# Fitting a helical minibinder to bacterial PilT

This site on the bacterial twitching motility protein PilT poses a mixed chemical problem. Leucine, tryptophan and phenylalanine side chains lie among arginines, aspartates and small polar groups, so a binder has to cover nonpolar surface without stranding a charge or hydrogen-bonding group. All structures and binding effects described here are computed, and none is measured.

Target sequence: MRLLLDTQVFLWMVAGSHRMPGALRERVCARDVSVWLSAASVWELAIKQGLGRIDLPGPAAEFAIAERTRHRITALPIDEAAIAHLPKLPDIHSDPFDRLLVCQAIEHELTLVSADRILRRYPIKTLWAGEES

Starting binder sequence: MSEEEILEELRRSLGRMSLEQLKRFDEQMYRAEKRIQRRIDDSDGENREENIKLLARYFRASMILNFRIDRVKRERERRRRRR

Modelled complex:
């Protein structure tokens, strides 16, 4: 199984928050599962931290790189092939970071791990609390 | 009182709490978050937007709390290993 974490799930995972269901955490941590964190999520954290909208234990980019490395999460760069999907997405919502993650999930055939029910409306596989789309 | 002043008071309060108190506070926060989320799911437009903003504040506070809990757990683990 090949998973792409959204930004919020990444934060819950690395903080050890029980807001991420235990069954989902076990699946994400399974040995036969590959997990990615997008550069878009790292950028989102940096922007939100600079705007005072999130509190992290250190500078966002350094924090995200250290924590994803510690959790053996692979970095996913933003590639132009993924971006090319943007104009083809239905107009479901306006969050540019989420829409880019959807594009990356399409391009790289990843299952997007997110609590956000709106993302289930996109033509992608999603995962939350054992539910697959 | 500004949001930054509220969060700074939160940090001071969390610094005085035991791990058990921190976990209990986290459970209380999570229950509040779930209630707010239900209101968002059931709400009309005006109350929905207000509740979305409130949930964002809870998310910010919950990150402070969860990283504090994680740090205290790591410190307890280190002390046990040294004995």
């Amino acid at each position: 199984m090949r998973l792409l974490l959204d930004t919020q799930v990444f934060l819950w995972m690395v903080a050890g928050s029980h807001r991420m269901p235990g069954a989902l955490r076990e699946r994400v941590c399974a040995r036969d599962v590959s997990v990615w964190l997008s550069a878009a999520s790292v950028w989102e954290l940096a922007i939100k931290q600079g705007l005072g909208r999130i509190d992290l234990p250190g500078p966002a980019a350094e924090f995200a790189i250290a924590e994803r490395t510690r959790h053996r999460i692979t970095a996913l760069p933003i590639d132009e092939a993924a971006i090319a999907h943007l104009p083809k997405l239905p107009d479901i919502h306006s969050d540019p970071f989420d829409r880019l993650l959807v594009c990356q999930a399409i391009e790289h055939e990843l299952t997007l791990v997110s609590a956000d029910r709106i993302l289930r409306r996109y033509p992608i596989k999603t995962l939350w609390a054992g539910e697959e789309s | 009182m500004s949001e930054e002043e509220i969060l700074e008071e939160l940090r001071r309060s969390l610094g005085r709490m035991s791990l058990e108190q921190l976990k209990r506070f986290d459970e209380q926060m999570y229950r509040a978050e779930k209630r707010i989320q239900r209101r968002i799911d059931d709400s009309d437009g005006e109350n929905r937007e207000e509740n979305i903003k409130l949930l964002a504040r809870y998310f910010r506070a919950s990150m402070i709390l969860n990283f504090r809990i994680d740090r205290v757990k790591r410190e307890r683990e280190r002390r046990r290993r040294r004995r």

The 83-residue binder works mainly through its second and third helices. Helix 2 faces the target loop carrying His18 and Arg19. Helix 3 runs across target Gln8, Leu11 and Ala15 and alongside the loop from Arg53 to Pro57. This design is the current lead as the trials begin.

## Trial 1: D42A

When D42A is introduced into the current lead, predicted binding holds steady. Neither aspartate nor alanine at this helix 2 position keeps a lasting contact with PilT, so the lost charge probably has little to do with the interface. The substitution is not kept.

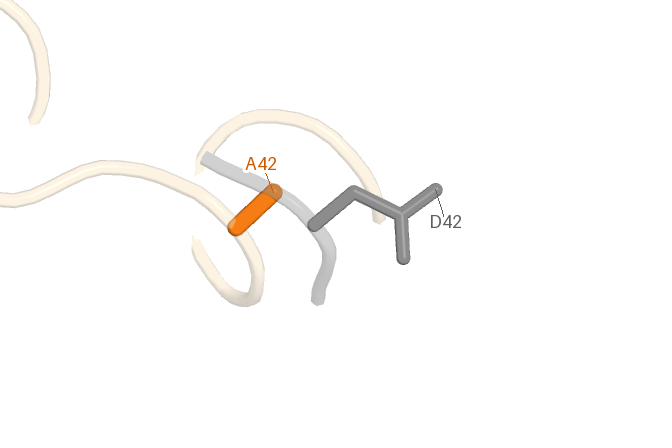
D42A, with the old side chain gray and the new one orange; target residues, blue in the close-ups, are too distant to appear here. In every panel, a dashed line is a polar contact in that particular model; the discussion ignores those that don't recur across predictions.

## Trial 2: D26N

The D26N variant is predicted to bind less strongly than the current lead. Binder Asp26, on helix 2, hydrogen-bonds to target His18 and forms a salt bridge with target Arg19. Asparagine hydrogen-bonds to both but carries no charge. Since the two side chains have nearly the same shape, the lost ion pair is the likely cost, and the aspartate stays.

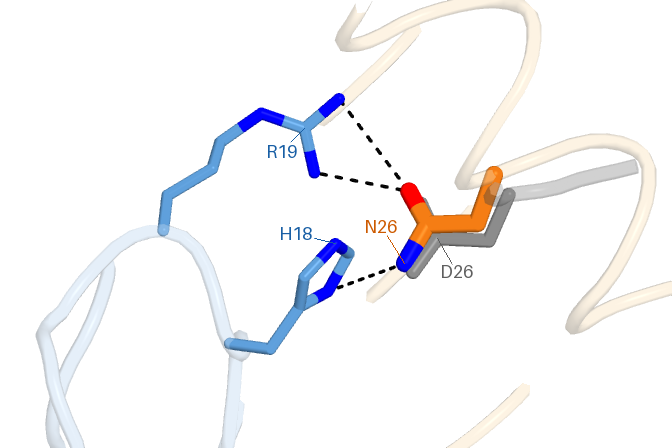
D26N beside target His18 and Arg19.

## Trial 3: R48E+N66E

The R48E+N66E variant is predicted to show stronger binding than the current lead. On binder helix 3, Arg48 has no lasting partner, whereas Glu48 pairs with target Arg121. Binder Asn66 hydrogen-bonds to target Ser17 and Arg19; Glu66 keeps the first bond and turns the second into a salt bridge.

The binder also shifts, bringing its Ile40 against target Arg117 and its Glu49 to target Arg121, while its Arg11 lets go of target Asp55. Better charge matching plausibly explains the gain, though the two substitutions cannot be credited separately. Both are carried forward.

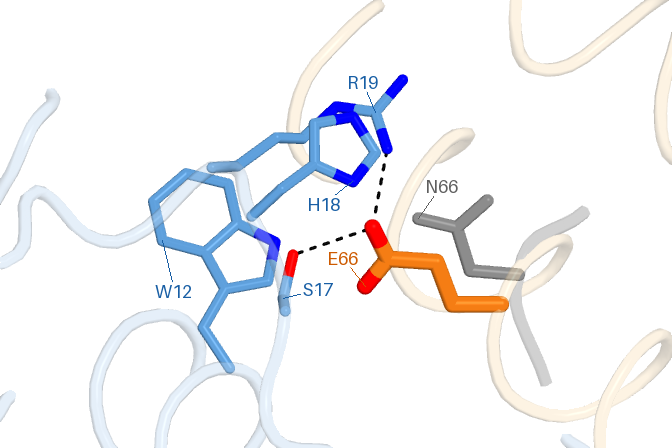
N66E near target Trp12, Ser17, His18 and Arg19, with the old binder overlaid on the new pose.

## Trial 4: A56N+F59I

With A56N+F59I in the current lead, computed binding is about unchanged. On helix 3, binder Ala56 only grazes target Asp116, and asparagine reaches it with a hydrogen bond. Binder Phe59 rests against target Trp12 and Ala115 and makes a backbone hydrogen bond to target Gln8. Isoleucine touches Gln8 and Trp12 but loses that bond and Ala115. The effects may cancel, or both may be small. Neither substitution is kept.

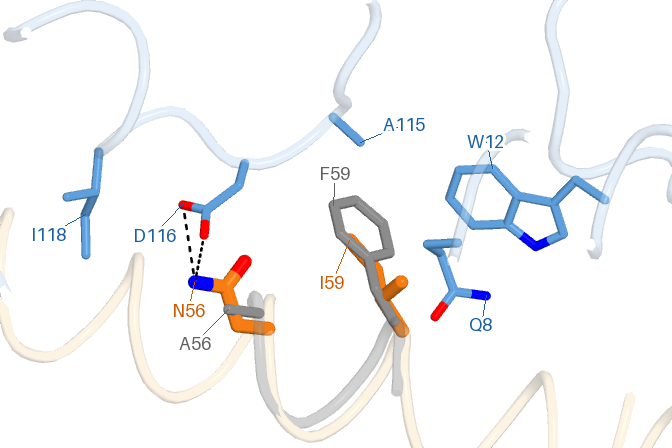
A56N+F59I among target Gln8, Trp12, Ala115 and Asp116.

## Trial 5: F59Y+I64T

As modelled, the F59Y+I64T variant binds more strongly than the current lead. Binder Tyr59 reproduces the phenylalanine's contacts with target Gln8, Trp12 and Ala115. Further along helix 3, Ile64 simply leans on target Arg53, whereas Thr64 hydrogen-bonds to its backbone. A hydroxyl makes chemical sense beside a loop's peptide groups, but the tyrosine could contribute too. The pair joins the current lead.

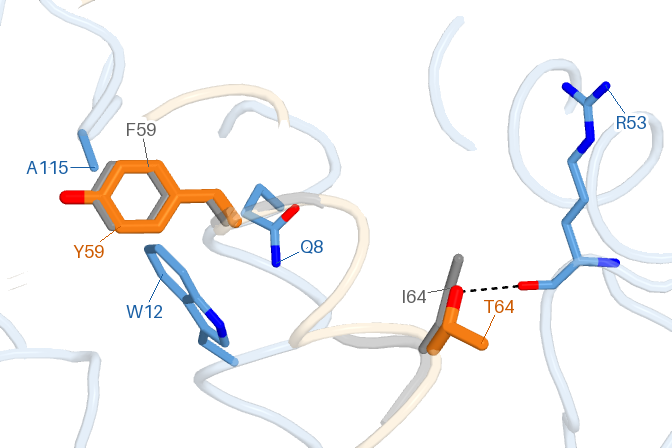
F59Y+I64T with target Gln8, Trp12, Arg53 and Ala115.

## Trial 6: I52V+S62E

The I52V+S62E variant is expected to bind far more weakly than the current lead. On helix 3, binder Ile52 touches target Arg117 and Ile118, and binder Ser62 lies against target Arg19. The variant cannot be placed reliably, so its contacts are unknown. Valine may fall short, or glutamate may crowd an arginine that already has acidic partners. Both are dropped.

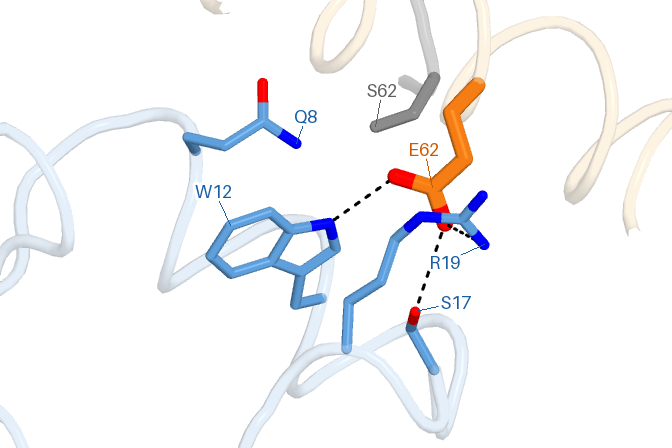
S62E near target Gln8, Trp12, Ser17 and Arg19.

## Trial 7: F67I+D70K

When F67I+D70K enters the current lead, predicted binding declines sharply. Binder Phe67, on helix 3, spreads across target Leu11, Ala15, Ile54, Asp55, Leu56 and Phe63; isoleucine reaches only Leu56. Binder Lys70 settles against target Ala15, which Asp70 merely brushes. Uncovering this largely hydrophobic patch is the likeliest cause, although the charge reversal may add to it. The pair is discarded.

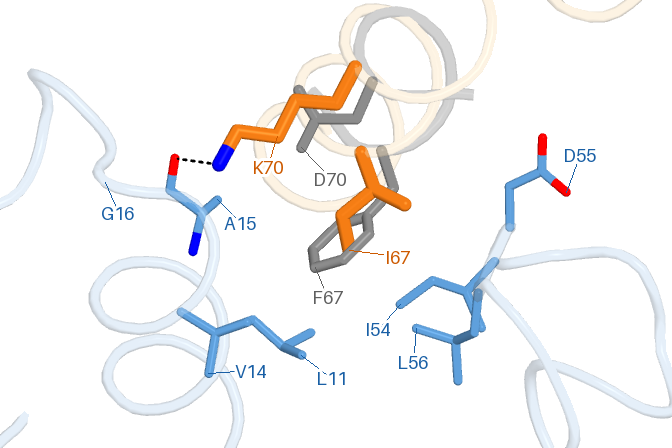
F67I+D70K beside target Leu11, Val14, Ala15, Ile54 and Leu56.

## Trial 8: M63S

In the prediction, the M63S variant binds more strongly than the current lead. Binder Met63, on helix 3, lies against target Gln8, Leu11 and Ile54. Serine gives up Ile54, keeps Leu11 and hydrogen-bonds to Gln8. Its neighbors gain as well: binder Ser62 now hydrogen-bonds to target Trp12, and binder Phe67 reaches target Val14. The small side chain probably lets the helix seat better while satisfying the glutamine's amide. M63S is carried forward.

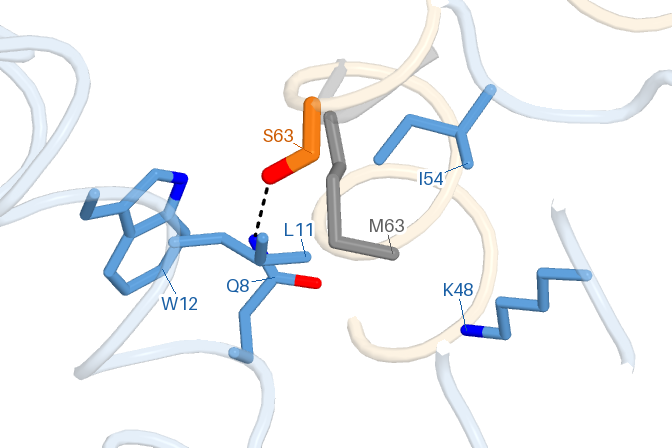
M63S among target Gln8, Leu11, Trp12 and Ile54.

## Trial 9: R57E

The R57E variant is expected to show weaker binding than the current lead. Neither side chain at this helix 3 position holds a contact with PilT. Elsewhere, binder Thr64 switches its hydrogen bond from the backbone of target Arg53 to that of Asp55, and binder Phe67 trades target Ile54 for Pro57. These indirect changes do not clearly explain the decline. The binder keeps Arg57.

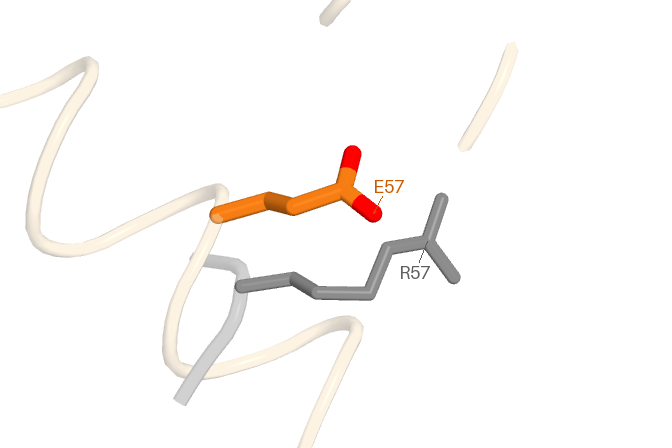
R57E, with no target residue close enough to be drawn.

## Trial 10: E33W+Q37D

Introducing E33W+Q37D into the current lead lowers predicted binding. On helix 2, binder Glu33 forms a salt bridge with target Arg19, and tryptophan leaves it for target Trp12. Binder Gln37 scarcely meets target Arg117, while Asp37 pairs with it. The bridge from binder Glu48 to target Arg121 also disappears, so the new contacts apparently fail to repay the lost ones. Neither substitution is retained.

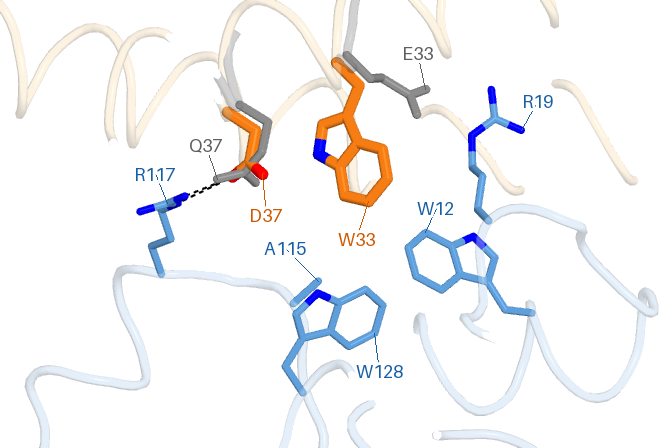
E33W+Q37D with target Trp12, Arg19 and Arg117.

## Trial 11: D26Q+R60Y

The D26Q+R60Y variant seems, by computation, to bind far less strongly than the current lead, and no trustworthy complex emerges. Glutamine removes the charge that binder Asp26 offers target Arg19, as asparagine did. Tyrosine puts a rigid ring on helix 3 where binder Arg60 only skims target Gln8 and Lys48. Either could contribute, and both are set aside.

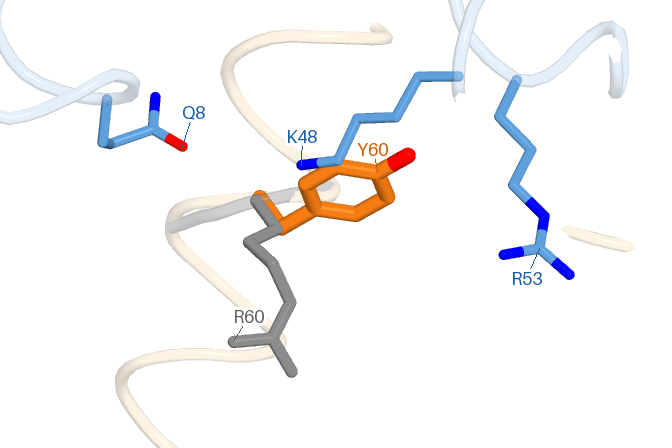
R60Y near target Gln8, Lys48 and Arg53, with the variant overlaid on the earlier pose.

## Trial 12: E33K+S63D

The E33K+S63D variant is expected to show much weaker binding than the current lead. Its position on PilT is uncertain, so any explanation rests on the old contacts. Lysine replaces binder Glu33, a partner of target Arg19, with a like charge. Aspartate puts a carboxylate where binder Ser63 meets target Gln8 and Leu11, and burying it against leucine would be costly. The pair is dropped.

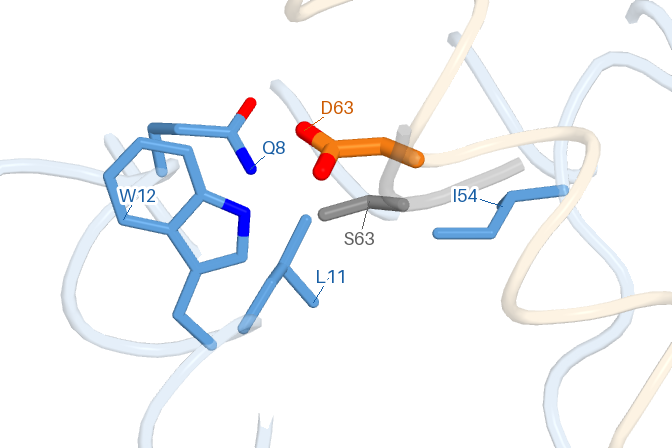
S63D near target Gln8, Leu11, Trp12 and Ile54, with the variant overlaid on the earlier pose.

## Trial 13: I52R+R60D

When I52R+R60D is introduced into the current lead, modelled binding stays about level. Binder Ile52 rests on target Arg117, whereas Arg52 pairs with target Asp116 and touches Ile118. Binder Asp60 forms salt bridges with target Lys48 and Arg53, which Arg60 cannot do. However, binder Tyr59 loses target Ala115 and its backbone bond to Gln8, and binder Ile40 leaves Arg117. These losses may offset the new ion pairs. The current lead is unchanged.

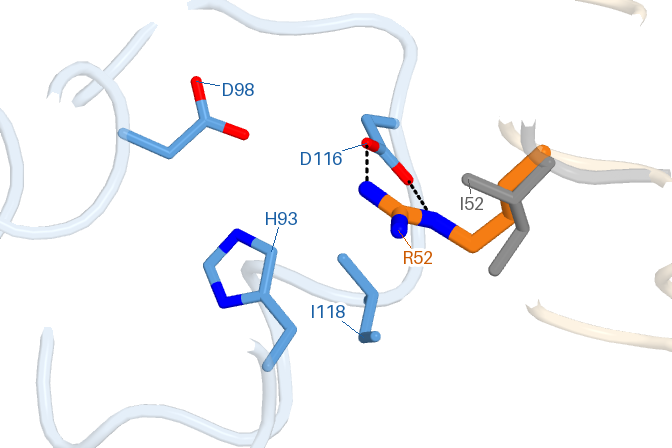
I52R near target His93, Asp98, Asp116 and Ile118, with the old binder overlaid on the new pose.

## Trial 14: S62A+R68Y

The S62A+R68Y variant is predicted to bind far less strongly than the current lead. Alanine still touches target Arg19 but lacks the hydroxyl through which binder Ser62 bonds to target Trp12. Binder Arg68, on helix 3, forms a salt bridge with target Asp55, while tyrosine finds no lasting partner. Losing both polar links plausibly loosens the helix, though their shares are unknown. Neither substitution is kept.

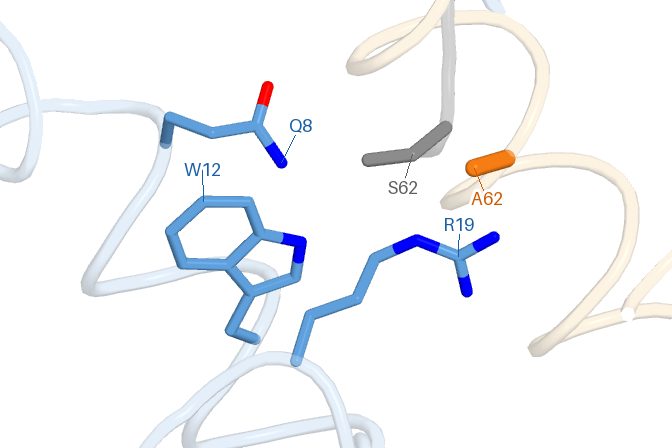
S62A beside target Gln8, Trp12 and Arg19.

## Trial 15: M29L+I40D

The M29L+I40D variant is expected to bind much more weakly than the current lead. On helix 2, methionine and leucine at position 29 both make only glancing contact with target Arg19. Binder Ile40 lies against target Arg117, and aspartate replaces that packing with a salt bridge. The contacts do not account for so large a fall; either substitution might disturb the binder's own fold. Both are discarded.

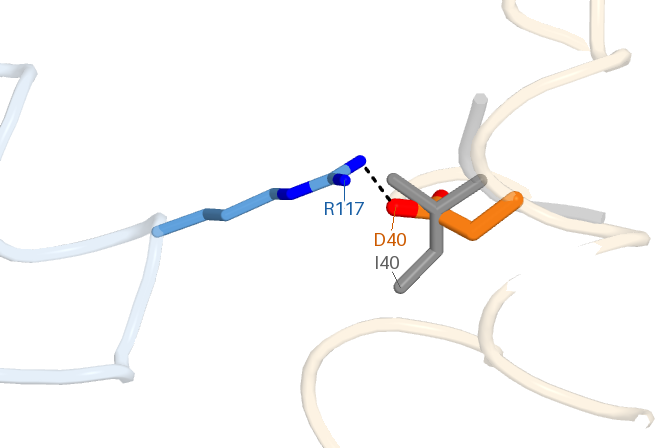
I40D facing target Arg117.

## Trial 16: F67L+D70Q

With F67L+D70Q in the current lead, predicted binding drops steeply. Binder Leu67 keeps target Ala15 and Phe63 but loses the phenylalanine's contacts with Leu11, Val14, Ile54 and Leu56. Binder Gln70 gains a hydrogen bond to the backbone of target Ala15, which Asp70 hardly meets. As with isoleucine, an aliphatic side chain seems unable to cover the patch, though position 70 changes in both trials. The pair is not adopted.

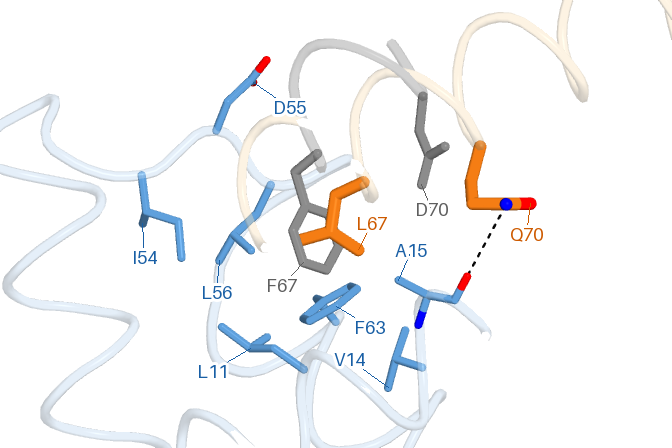
F67L+D70Q among target Leu11, Val14, Ala15, Ile54, Leu56 and Phe63.

## Trial 17: E33S+R71G

The calculations predict that E33S+R71G binds far less strongly than the current lead, and they give it no dependable placement. The substitutions remove the salt bridges from binder Glu33 to target Arg19 and from binder Arg71 to target Asp55. Glycine may also destabilize helix 3. Both original residues stay.

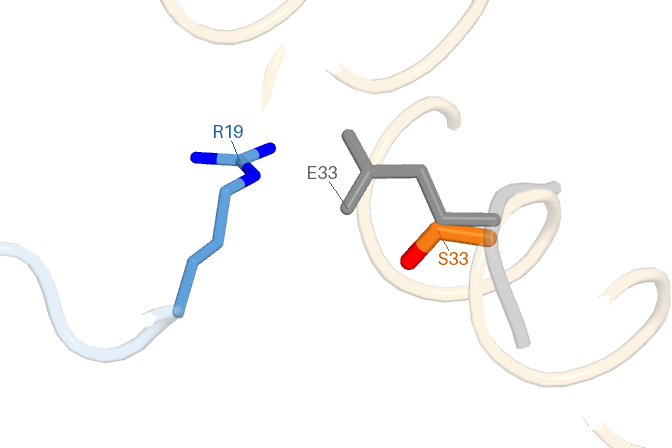
E33S near target Arg19, with the variant overlaid on the earlier pose.

## Trial 18: Y59A+S63I

The Y59A+S63I variant is expected to show far weaker binding than the current lead. Binder Ala59 stays with target Gln8 but loses the ring's contacts with Trp12 and Ala115. Binder Ile63 touches target Leu11, Trp12 and Ile54, giving up the serine's hydrogen bond to Gln8. Binder Phe67 also slips off Leu11 and Ile54. Bulk may have been removed where it helps and added where it obstructs. Neither substitution is kept.

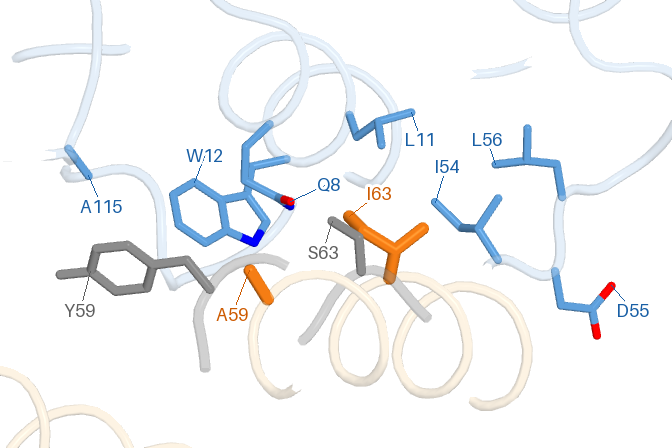
Y59A+S63I among target Gln8, Leu11, Trp12, Ile54 and Ala115.

## The resulting design

The best design is the one from trial 8, carrying R48E+F59Y+M63S+I64T+N66E. It is predicted to bind far more strongly than the starting binder, and its interface is modelled with confidence.

Final binder sequence: MSEEEILEELRRSLGRMSLEQLKRFDEQMYRAEKRIQRRIDDSDGENEEENIKLLARYYRASSTLEFRIDRVKRERERRRRRR

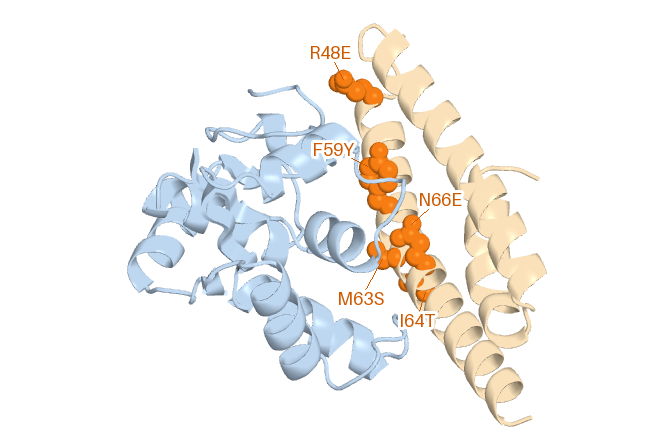
The final complex, with the target pale blue, the binder pale orange and side chains that differ from the start as orange spheres.

## What PilT wants from a binder

The predictions favor a helix 3 with large and small side chains in distinct places. Binder Phe67 covers the hydrophobic patch around target Leu11, Val14, Ile54, Leu56 and Phe63. Binder Tyr59 covers target Trp12 and Ala115, although isoleucine is tolerated there alongside A56N. Between the rings, position 63 favors a small, neutral hydrogen-bonding residue facing target Gln8. Binder Ser62 and Thr64 add hydroxyls for target Trp12 and the Arg53 backbone.

Around this center, the predictions favor complementary charges. Binder Asp26, Glu33 and Glu66 surround target Arg19, with binder Tyr30 resting on that loop. Binder Asp41 and Glu48 meet target Arg117 and Arg121, and binder Arg68 and Arg71 engage target Asp55. Binder Ile40 and Ile52 give Arg117 nonpolar company.

The predictions disfavor removing the acids around target Arg19 or the arginines facing target Asp55, shrinking binder Phe67, and putting bulk or charge at binder position 63. Of these lessons, only those at positions 26 and 63 draw on single substitutions; the rest are inferred from pairs. An added salt bridge does not ensure better predicted binding, and even a residue without target contacts, such as binder Arg57, can matter.